The target is an acylphosphatase from Eubacteriales, or possibly one domain of it. The site is a stretch of beta sheet with its neighbouring loops and both ends of the chain, where aromatic and aliphatic side chains lie among charged ones.

Target sequence: MSKQIFTVRAHVIISGKVQDVYYRAKAREQALTLKLSGWIKNMPDGRVEGIFEGGREGVDKMIDWCRQGPARAVVTGLEIKWEEPLGDFSGFMISPTRA

The starting binder was an antibody Fv: VH: EVQLVQSGAEVKKPGSSVKVSCKASGGIFENYIYSWVRQAPGQGLEWMGGILLLLEQTNYAQKFQGRVTITADESTSTAYMELSSLRSEDTAVYYCARRNIVSTRYSESWGQGTLVTVSS VL: NFMLTQPHSVSESPGKTVTISCTRSSGNIDRKYIYWYQQRPGSAPTTVIYRTNKRASGVPDRFSGSIDSSSNSASLTISGLKTEDEADYYCQSNGDSPVTRVFGGGTKLTVL

Nothing here was measured, as the structures were computed and every binding outcome was inferred from them. Numbering is sequential along each chain, with no antibody scheme applied. Binder residues are marked heavy or light, and all others belong to the target. Each trial was built on and compared with the template, meaning the best design up to that point.

Trial 1 changed light Tyr33 to Phe in CDR-L1, and the predicted effect on binding was a large reduction. The tyrosine had rested against target Gln4, Pro85 and Leu86 and hydrogen bonded to the Pro85 backbone. Phenylalanine keeps the ring but lacks the hydroxyl, and the variant could not be placed reliably on the target, which suggests that the bond mattered in this template.

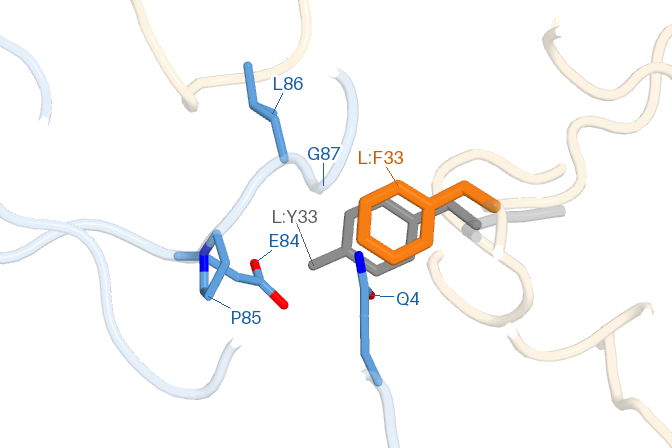
Light Tyr33 to Phe near target Gln4, Pro85 and Leu86, with the old side chain gray, the new one orange and target residues blue. The close-ups each come from a single predicted structure, whose polar contacts are dashed; a bond that most other predictions lack is treated as absent in the text.

Trial 2 evaluated heavy Leu54 to Gln in CDR-H2, and the computed call was strongly unfavorable. The leucine had lain against target Trp39, with a backbone hydrogen bond to Ser95. No dependable complex emerged with glutamine, whose polar amide was probably a poor replacement for hydrocarbon beside an indole ring.

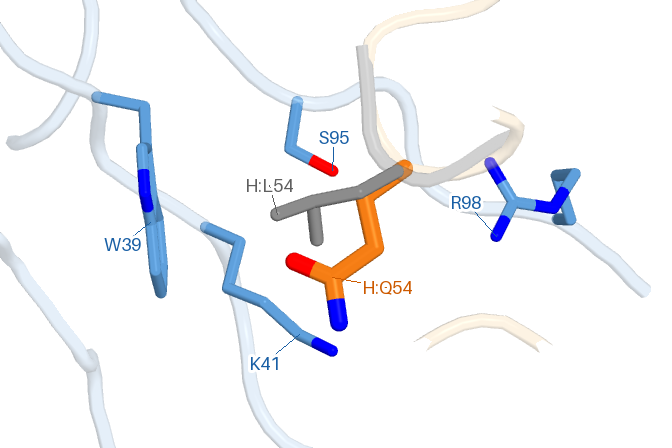
Heavy Leu54 to Gln, laid onto the template's pose, near target Trp39, Lys41 and Ser95.

Trial 3 combined heavy Leu54 to Gln with light Lys32 to Leu and light Tyr33 to Asn, and predicted binding worsened sharply. In CDR-L1, the lysine had hydrogen bonded to the backbone of target Gly87, and the tyrosine had covered Pro85 and Leu86. The binding mode became uncertain. Since the glutamine had done that alone, the cost of the light chain substitutions could not be judged.

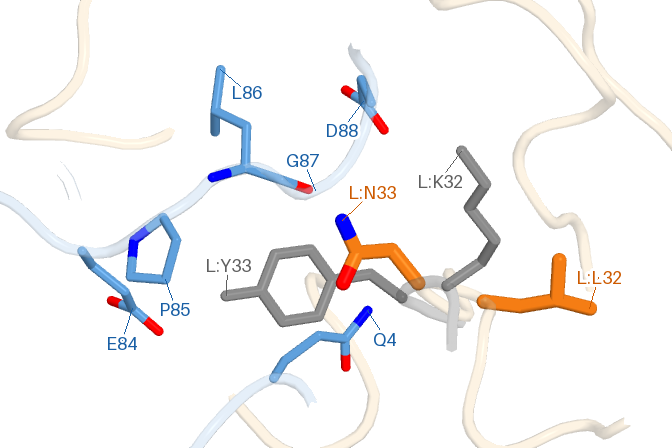
Light Tyr33 to Asn and light Lys32 to Leu, laid onto the template's pose, near target Gln4, Pro85, Leu86 and Gly87.

In trial 4, light Pro98 to Arg in CDR-L3 left modelled target engagement far below the template's. The proline had sat against target Asp88. An arginine near an aspartate looks attractive, but no convincing pose resulted. The long side chain may not have fitted, or its charge may have been unwelcome near target Arg9.

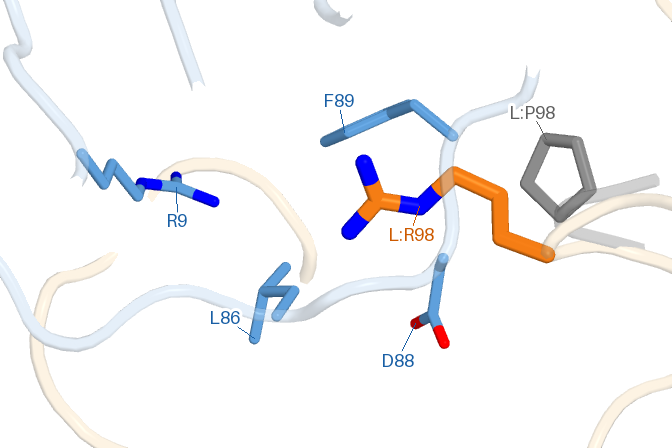
Light Pro98 to Arg, laid onto the template's pose, near target Arg9, Asp88 and Phe89.

Relative to the template, heavy Leu54 to Glu in trial 5 made a much poorer predicted binder. The model settled on no clear arrangement. A carboxylate is expensive to remove from water, so it presumably suited the leucine's place on target Trp39 no better than the amide had.

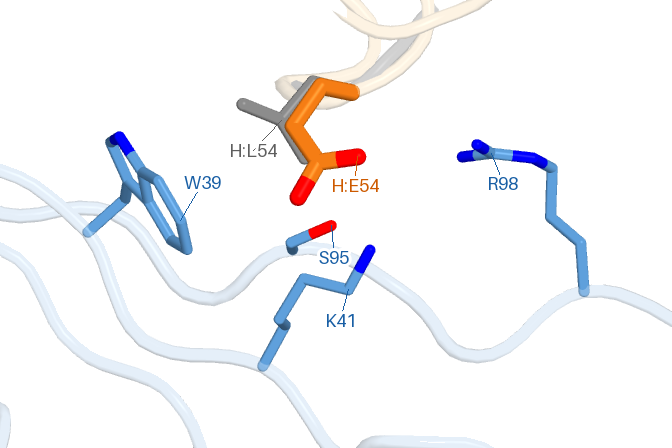
Heavy Leu54 to Glu, laid onto the template's pose, near target Trp39, Lys41 and Arg98.

The trial 6 mutant, light Asn94 to Arg in CDR-L3, was expected to bind about as well as the template. The asparagine had hydrogen bonded to target Asp88, whereas arginine lay along that residue and bonded to the backbone of Gly87 and Phe89. Contacts with target Ser90 and Met93 appeared elsewhere, but CDR-L1 lost contacts with Gln4 and Gly87. The gains and losses apparently cancelled, and the starting design remained the template.

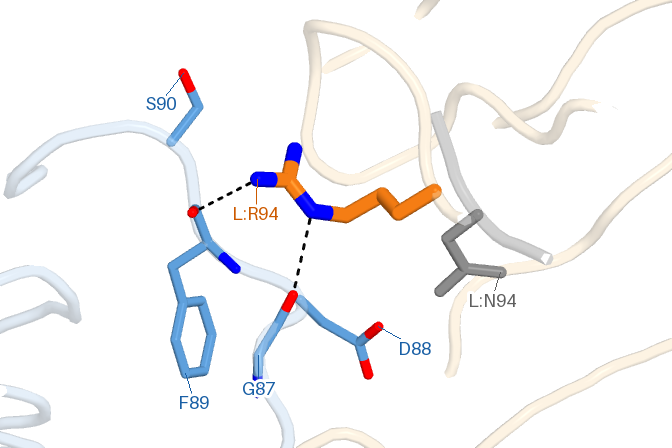
Light Asn94 to Arg beside target Gly87, Asp88, Phe89 and Ser90.

Trial 7 brought together heavy Ser103 to Ala, light Asn94 to Arg and light Pro98 to Thr, and the predicted effect was an improvement. The alanine in CDR-H3 only grazed target Leu86, where serine had made no lasting contact. The arginine again lay along Asp88 and bonded to the Gly87 backbone. Threonine, which offers both a methyl and a hydroxyl, exchanged the proline's contact with Asp88 for packing against Phe89 and a hydrogen bond to the Ser90 backbone.

Heavy Arg99 also gained a salt bridge to target Asp88, although CDR-L1 gave up hydrogen bonds and heavy Leu55 left Phe89. Light Arg94 had been neutral alone, so the gain seemed to need at least one of its companions. All three substitutions went into the template.

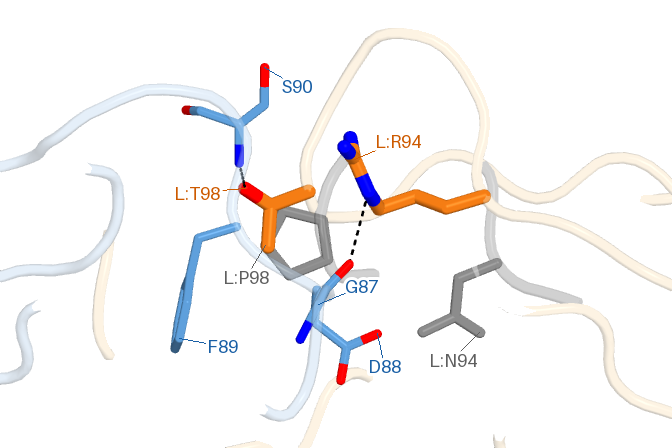
Light Asn94 to Arg and light Pro98 to Thr beside target Gly87, Asp88, Phe89 and Ser90.

Trial 8 tested heavy Val102 to Thr in CDR-H3, and the computed call was favorable. Threonine has nearly the shape of valine and stayed against target Trp39, though the backbone hydrogen bond from this position to Arg9 disappeared. Further along the loop, the backbones of heavy Thr104 and heavy Tyr106 gained bonds to target Glu84, so the benefit may have come from the loop settling differently. Meanwhile light Lys54 let go of Glu84, and light Tyr33 lost its hydrogen bond to Pro85. The threonine was carried forward.

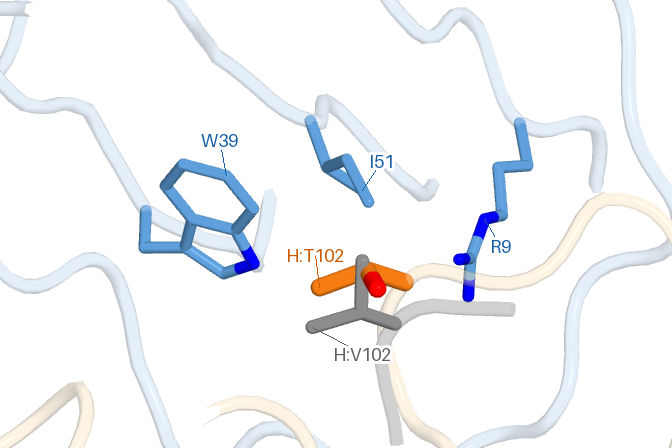
Heavy Val102 to Thr near target Arg9, Trp39 and Ile51.

With light Lys32 to Tyr, light Tyr33 to Thr and light Thr98 to Tyr in trial 9, predicted binding fell steeply. The lysine's backbone had bonded to target Gln4, the tyrosine had covered Gln4 and Pro85 through Gly87, and the threonine had held Phe89 and Ser90. No trustworthy pose remained. Removing a ring from one contact or forcing one into another could each have been responsible.

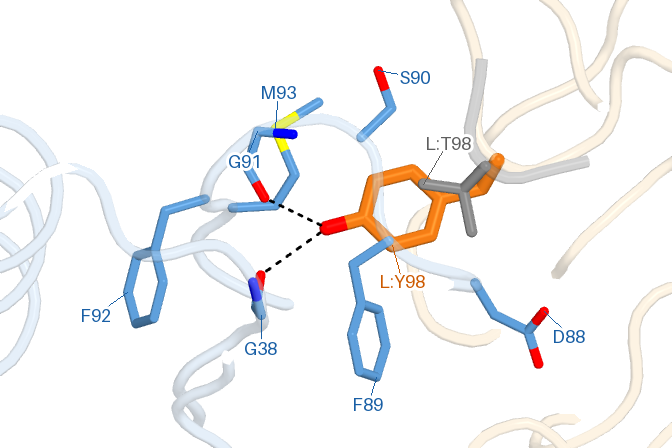
Light Thr98 to Tyr near target Asp88, Phe89, Ser90 and Met93.

Trial 10 changed heavy Leu55 to Arg, heavy Ala103 to Asp and light Arg31 to Asp, and modelled engagement was greatly reduced. Light Arg31 had been close to target Lys3, so reversing its charge could have eased a repulsion. However, heavy Leu55 had packed against Trp39, Met93 and Ser95, and the backbone of heavy Ala103 had bonded to Arg9. Charges may have been hard to accommodate at those positions, but the complex was too uncertain to show which substitution did the damage.

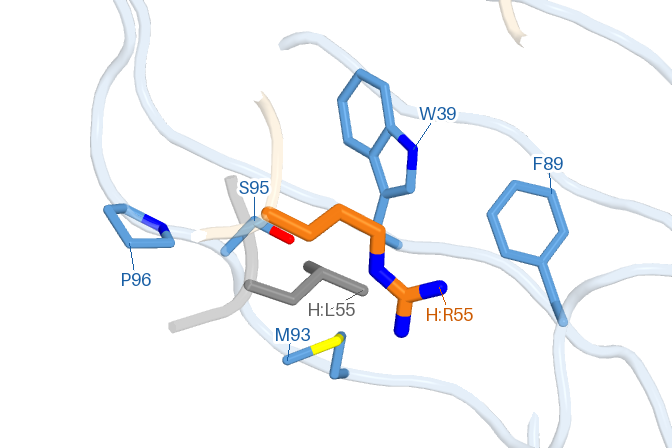
Heavy Leu55 to Arg near target Trp39, Phe89, Met93 and Ser95.

In trial 11, light Tyr33 to Phe made the Fv a better predicted binder than the template. The ring kept its contacts with target Gln4, Pro85, Leu86 and Gly87 and added Thr7, and the substitution was retained. The contrast with trial 1 is instructive. There the hydroxyl had a partner in the Pro85 backbone, but that bond had disappeared in trial 8. Removing it now plausibly spared the interface an unsatisfied polar group.

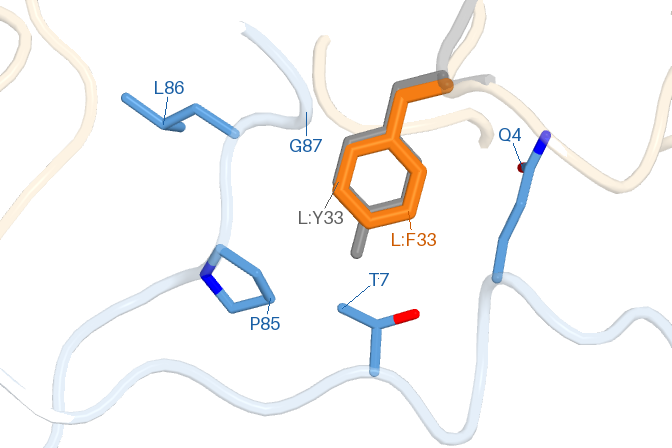
Light Tyr33 to Phe among target Gln4, Thr7, Pro85, Leu86 and Gly87.

The heavy Leu54 to Lys mutant of trial 12 was expected to bind less avidly than the template. Lysine preserved the packing on target Trp39, probably through its methylenes, and the backbone bond to Ser95. It even formed a salt bridge with Glu49, but its charge also came close to target Lys41, and heavy Thr104 lost touch with Glu83. Repulsion and the cost of desolvation likely outweighed the new ion pair.

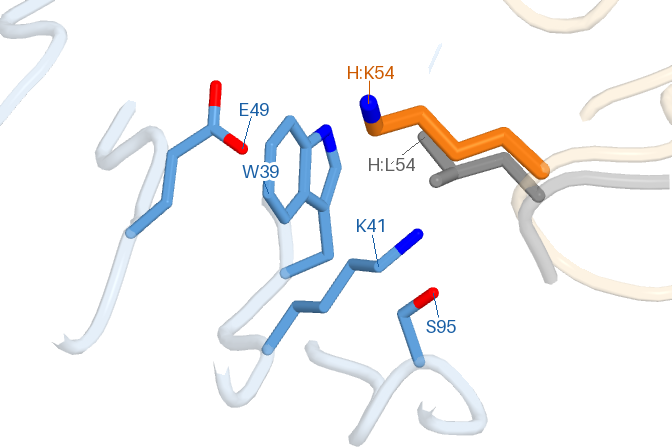
Heavy Leu54 to Lys near target Trp39, Lys41, Glu49 and Ser95.

Trial 13 introduced heavy Thr102 to Tyr, light Asp30 to Thr and light Asn53 to Ile, and the predicted effect was a reduction. Heavy Thr102 had only brushed the sheet in this template, while tyrosine pressed against target His11, Trp39 and Glu49 and hydrogen bonded to the last. Light Thr30 gained a backbone bond to Gln4, and light position 53 stayed out of steady contact. Elsewhere, light Tyr50 reached Leu86, but heavy Thr104 lost its bond to Glu84, and light Arg94 and light Arg101 lost their polar links to Asp88. The larger ring may have displaced the surrounding loops, though it was not tested alone.

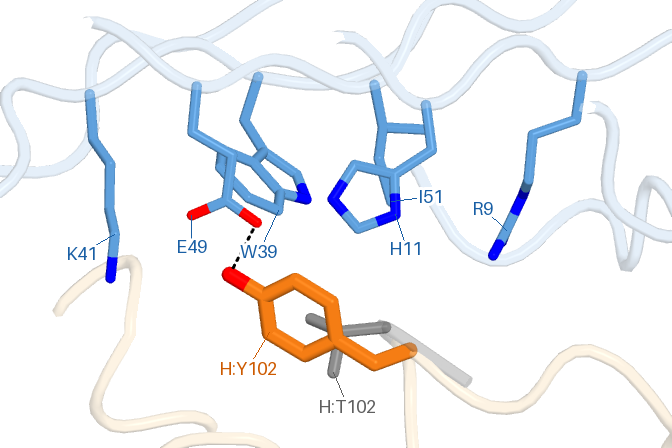
Heavy Thr102 to Tyr near target His11, Trp39 and Glu49.

Trial 14 evaluated heavy Leu54 to Val, light Asp30 to Leu and light Tyr50 to Ile, and the computed verdict was strongly unfavorable. Valine retained the contacts with target Trp39 and Ser95, and light position 30 remained marginal. Light Tyr50, a framework residue, had packed against and hydrogen bonded to Glu84, and isoleucine did neither. Light Thr52 also lost its bond to Gln4. Those were the visible losses, although poorer packing by the shorter valine could have contributed.

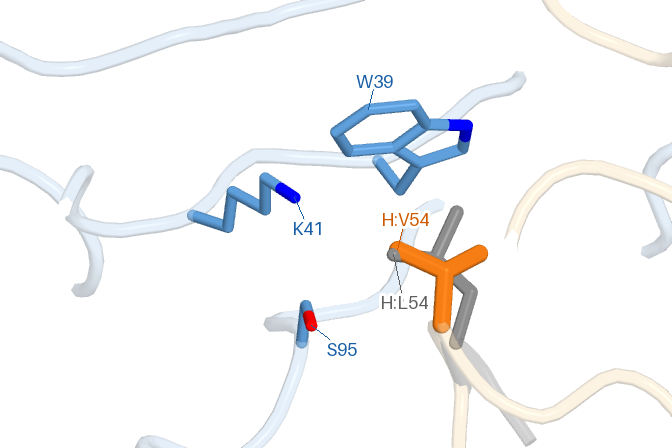
Heavy Leu54 to Val near target Trp39, Lys41 and Ser95.

With heavy Asn31 to Tyr, heavy Tyr106 to Leu and light Asp30 to Trp in trial 15, predicted binding improved. The asparagine in CDR-H1 had made no stable contact, whereas the longer tyrosine hydrogen bonded to target Lys41 and Glu49. Heavy Leu106 kept its predecessor's backbone bond to Glu84 and packing on Leu86. Light Trp30 made a backbone bond to Gln4, which the aspartate had only skimmed, and light Tyr50 gained contact with Leu86. The new tyrosine bonds are an appealing explanation, but the credit belongs to the set, and all three were kept.

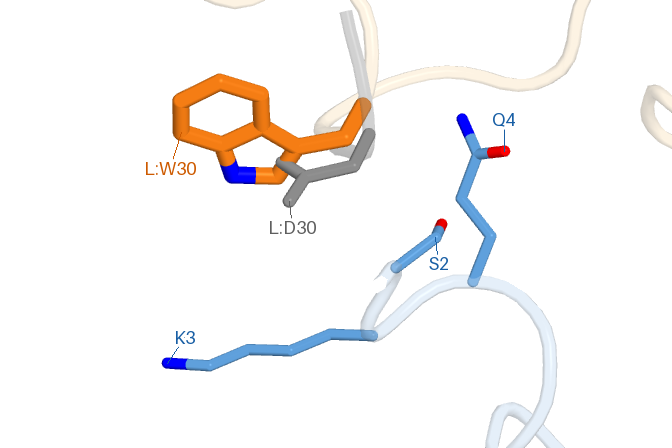
Light Asp30 to Trp beside target Ser2, Lys3 and Gln4.

In trial 16, heavy Leu54 to Pro greatly reduced modelled engagement. Proline still touched target Trp39, but the backbone bond to Ser95 gave way to one with Lys41. Heavy Glu30 lost its salt bridge to Arg98, heavy Glu56 came off Pro96, and heavy Thr104 lost its bond to Glu84, while light Arg51 gained some packing there. Proline restricts the backbone and has no amide hydrogen, so it probably reshaped CDR-H2 and loosened the hold on the target's C-terminal stretch.

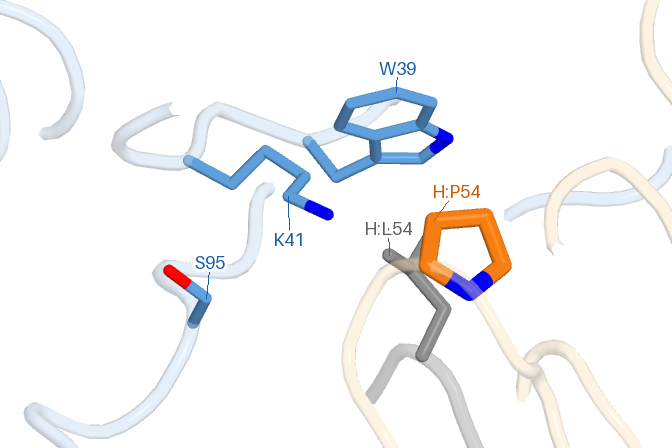
Heavy Leu54 to Pro near target Trp39, Lys41 and Ser95.

Relative to the template, heavy Tyr31 to Trp, light Thr52 to His and light Asn53 to Phe in trial 17 made a far poorer predicted binder. The tyrosine had bonded to target Lys41 and Glu49, and the CDR-L2 threonine to Gln4, while the asparagine had no regular partner. The variant had no well-defined placement. Replacing both hydroxyl-bearing residues with larger ones may have spoiled those bonds, but the effects could not be separated.

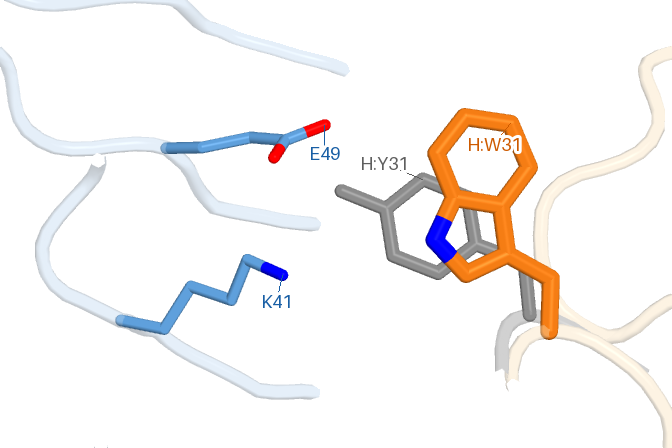
Heavy Tyr31 to Trp beside target Lys41 and Glu49.

The trial 18 mutant, carrying heavy Ile33 to Phe, heavy Leu54 to Trp and heavy Thr104 to Gln, was expected to bind much less avidly than the template. The isoleucine had touched target Asp88, the leucine Trp39, Lys41 and Ser95, and the threonine Glu83 and Glu84. Each substitution enlarged a residue already in contact, so crowding is a reasonable guess, though there was no reliable structure to confirm it.

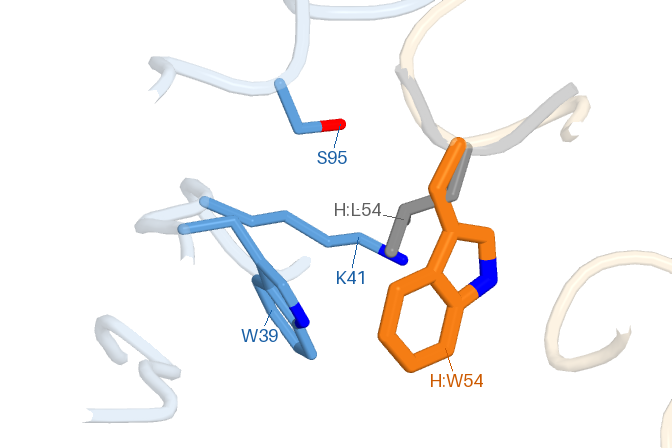
Heavy Leu54 to Trp, laid onto the template's pose, near target Trp39, Lys41 and Ser95.

The best design overall came from trial 15: VH: EVQLVQSGAEVKKPGSSVKVSCKASGGIFEYYIYSWVRQAPGQGLEWMGGILLLLEQTNYAQKFQGRVTITADESTSTAYMELSSLRSEDTAVYYCARRNITATRLSESWGQGTLVTVSS VL: NFMLTQPHSVSESPGKTVTISCTRSSGNIWRKFIYWYQQRPGSAPTTVIYRTNKRASGVPDRFSGSIDSSSNSASLTISGLKTEDEADYYCQSRGDSTVTRVFGGGTKLTVL

It carried heavy Asn31 to Tyr, heavy Val102 to Thr, heavy Ser103 to Ala and heavy Tyr106 to Leu, together with light Asp30 to Trp, light Tyr33 to Phe, light Asn94 to Arg and light Pro98 to Thr. It was predicted to bind far better than the starting design, and its interface was modelled with confidence.

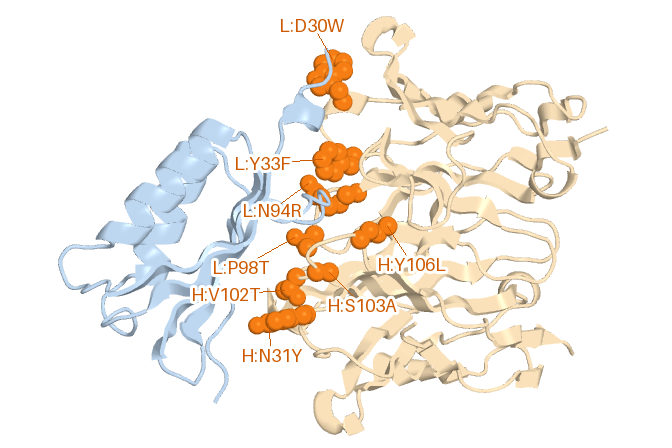
The whole final complex, with the target pale blue, the binder pale orange and the side chains that differ from the start shown as orange spheres.

Taken together, the predictions favored medium-sized aliphatic side chains over target Trp39 and Met93, supplied by heavy Leu54 and heavy Leu55, with a compact threonine at heavy 102 and heavy Ile101 against Phe89. Polar partners served the charged border: heavy Tyr31 for Lys41 and Glu49, heavy Glu30 for Lys41 and Arg98, and heavy Glu74 for Arg98.

Along the target loop from Glu83 to Ser90, they favored an aromatic ring at light 33, with phenylalanine preferred once the tyrosine hydroxyl had lost its partner. Glu84 was held by the CDR-H3 backbone, light Tyr50 and light Arg51, and Asp88 by arginines at heavy 99, light 94 and light 101. A small hydrogen-bonding residue at light 98 met Phe89 and Ser90.

The predictions argued most clearly against a polar residue, a charge or proline at heavy 54, and against arginine at light 98. With less certainty, because the substitutions came in groups, they also disfavored charge at heavy 55 and heavy 103, loss of the rings at light 33 and light 50, and extra bulk at positions already packed against the target.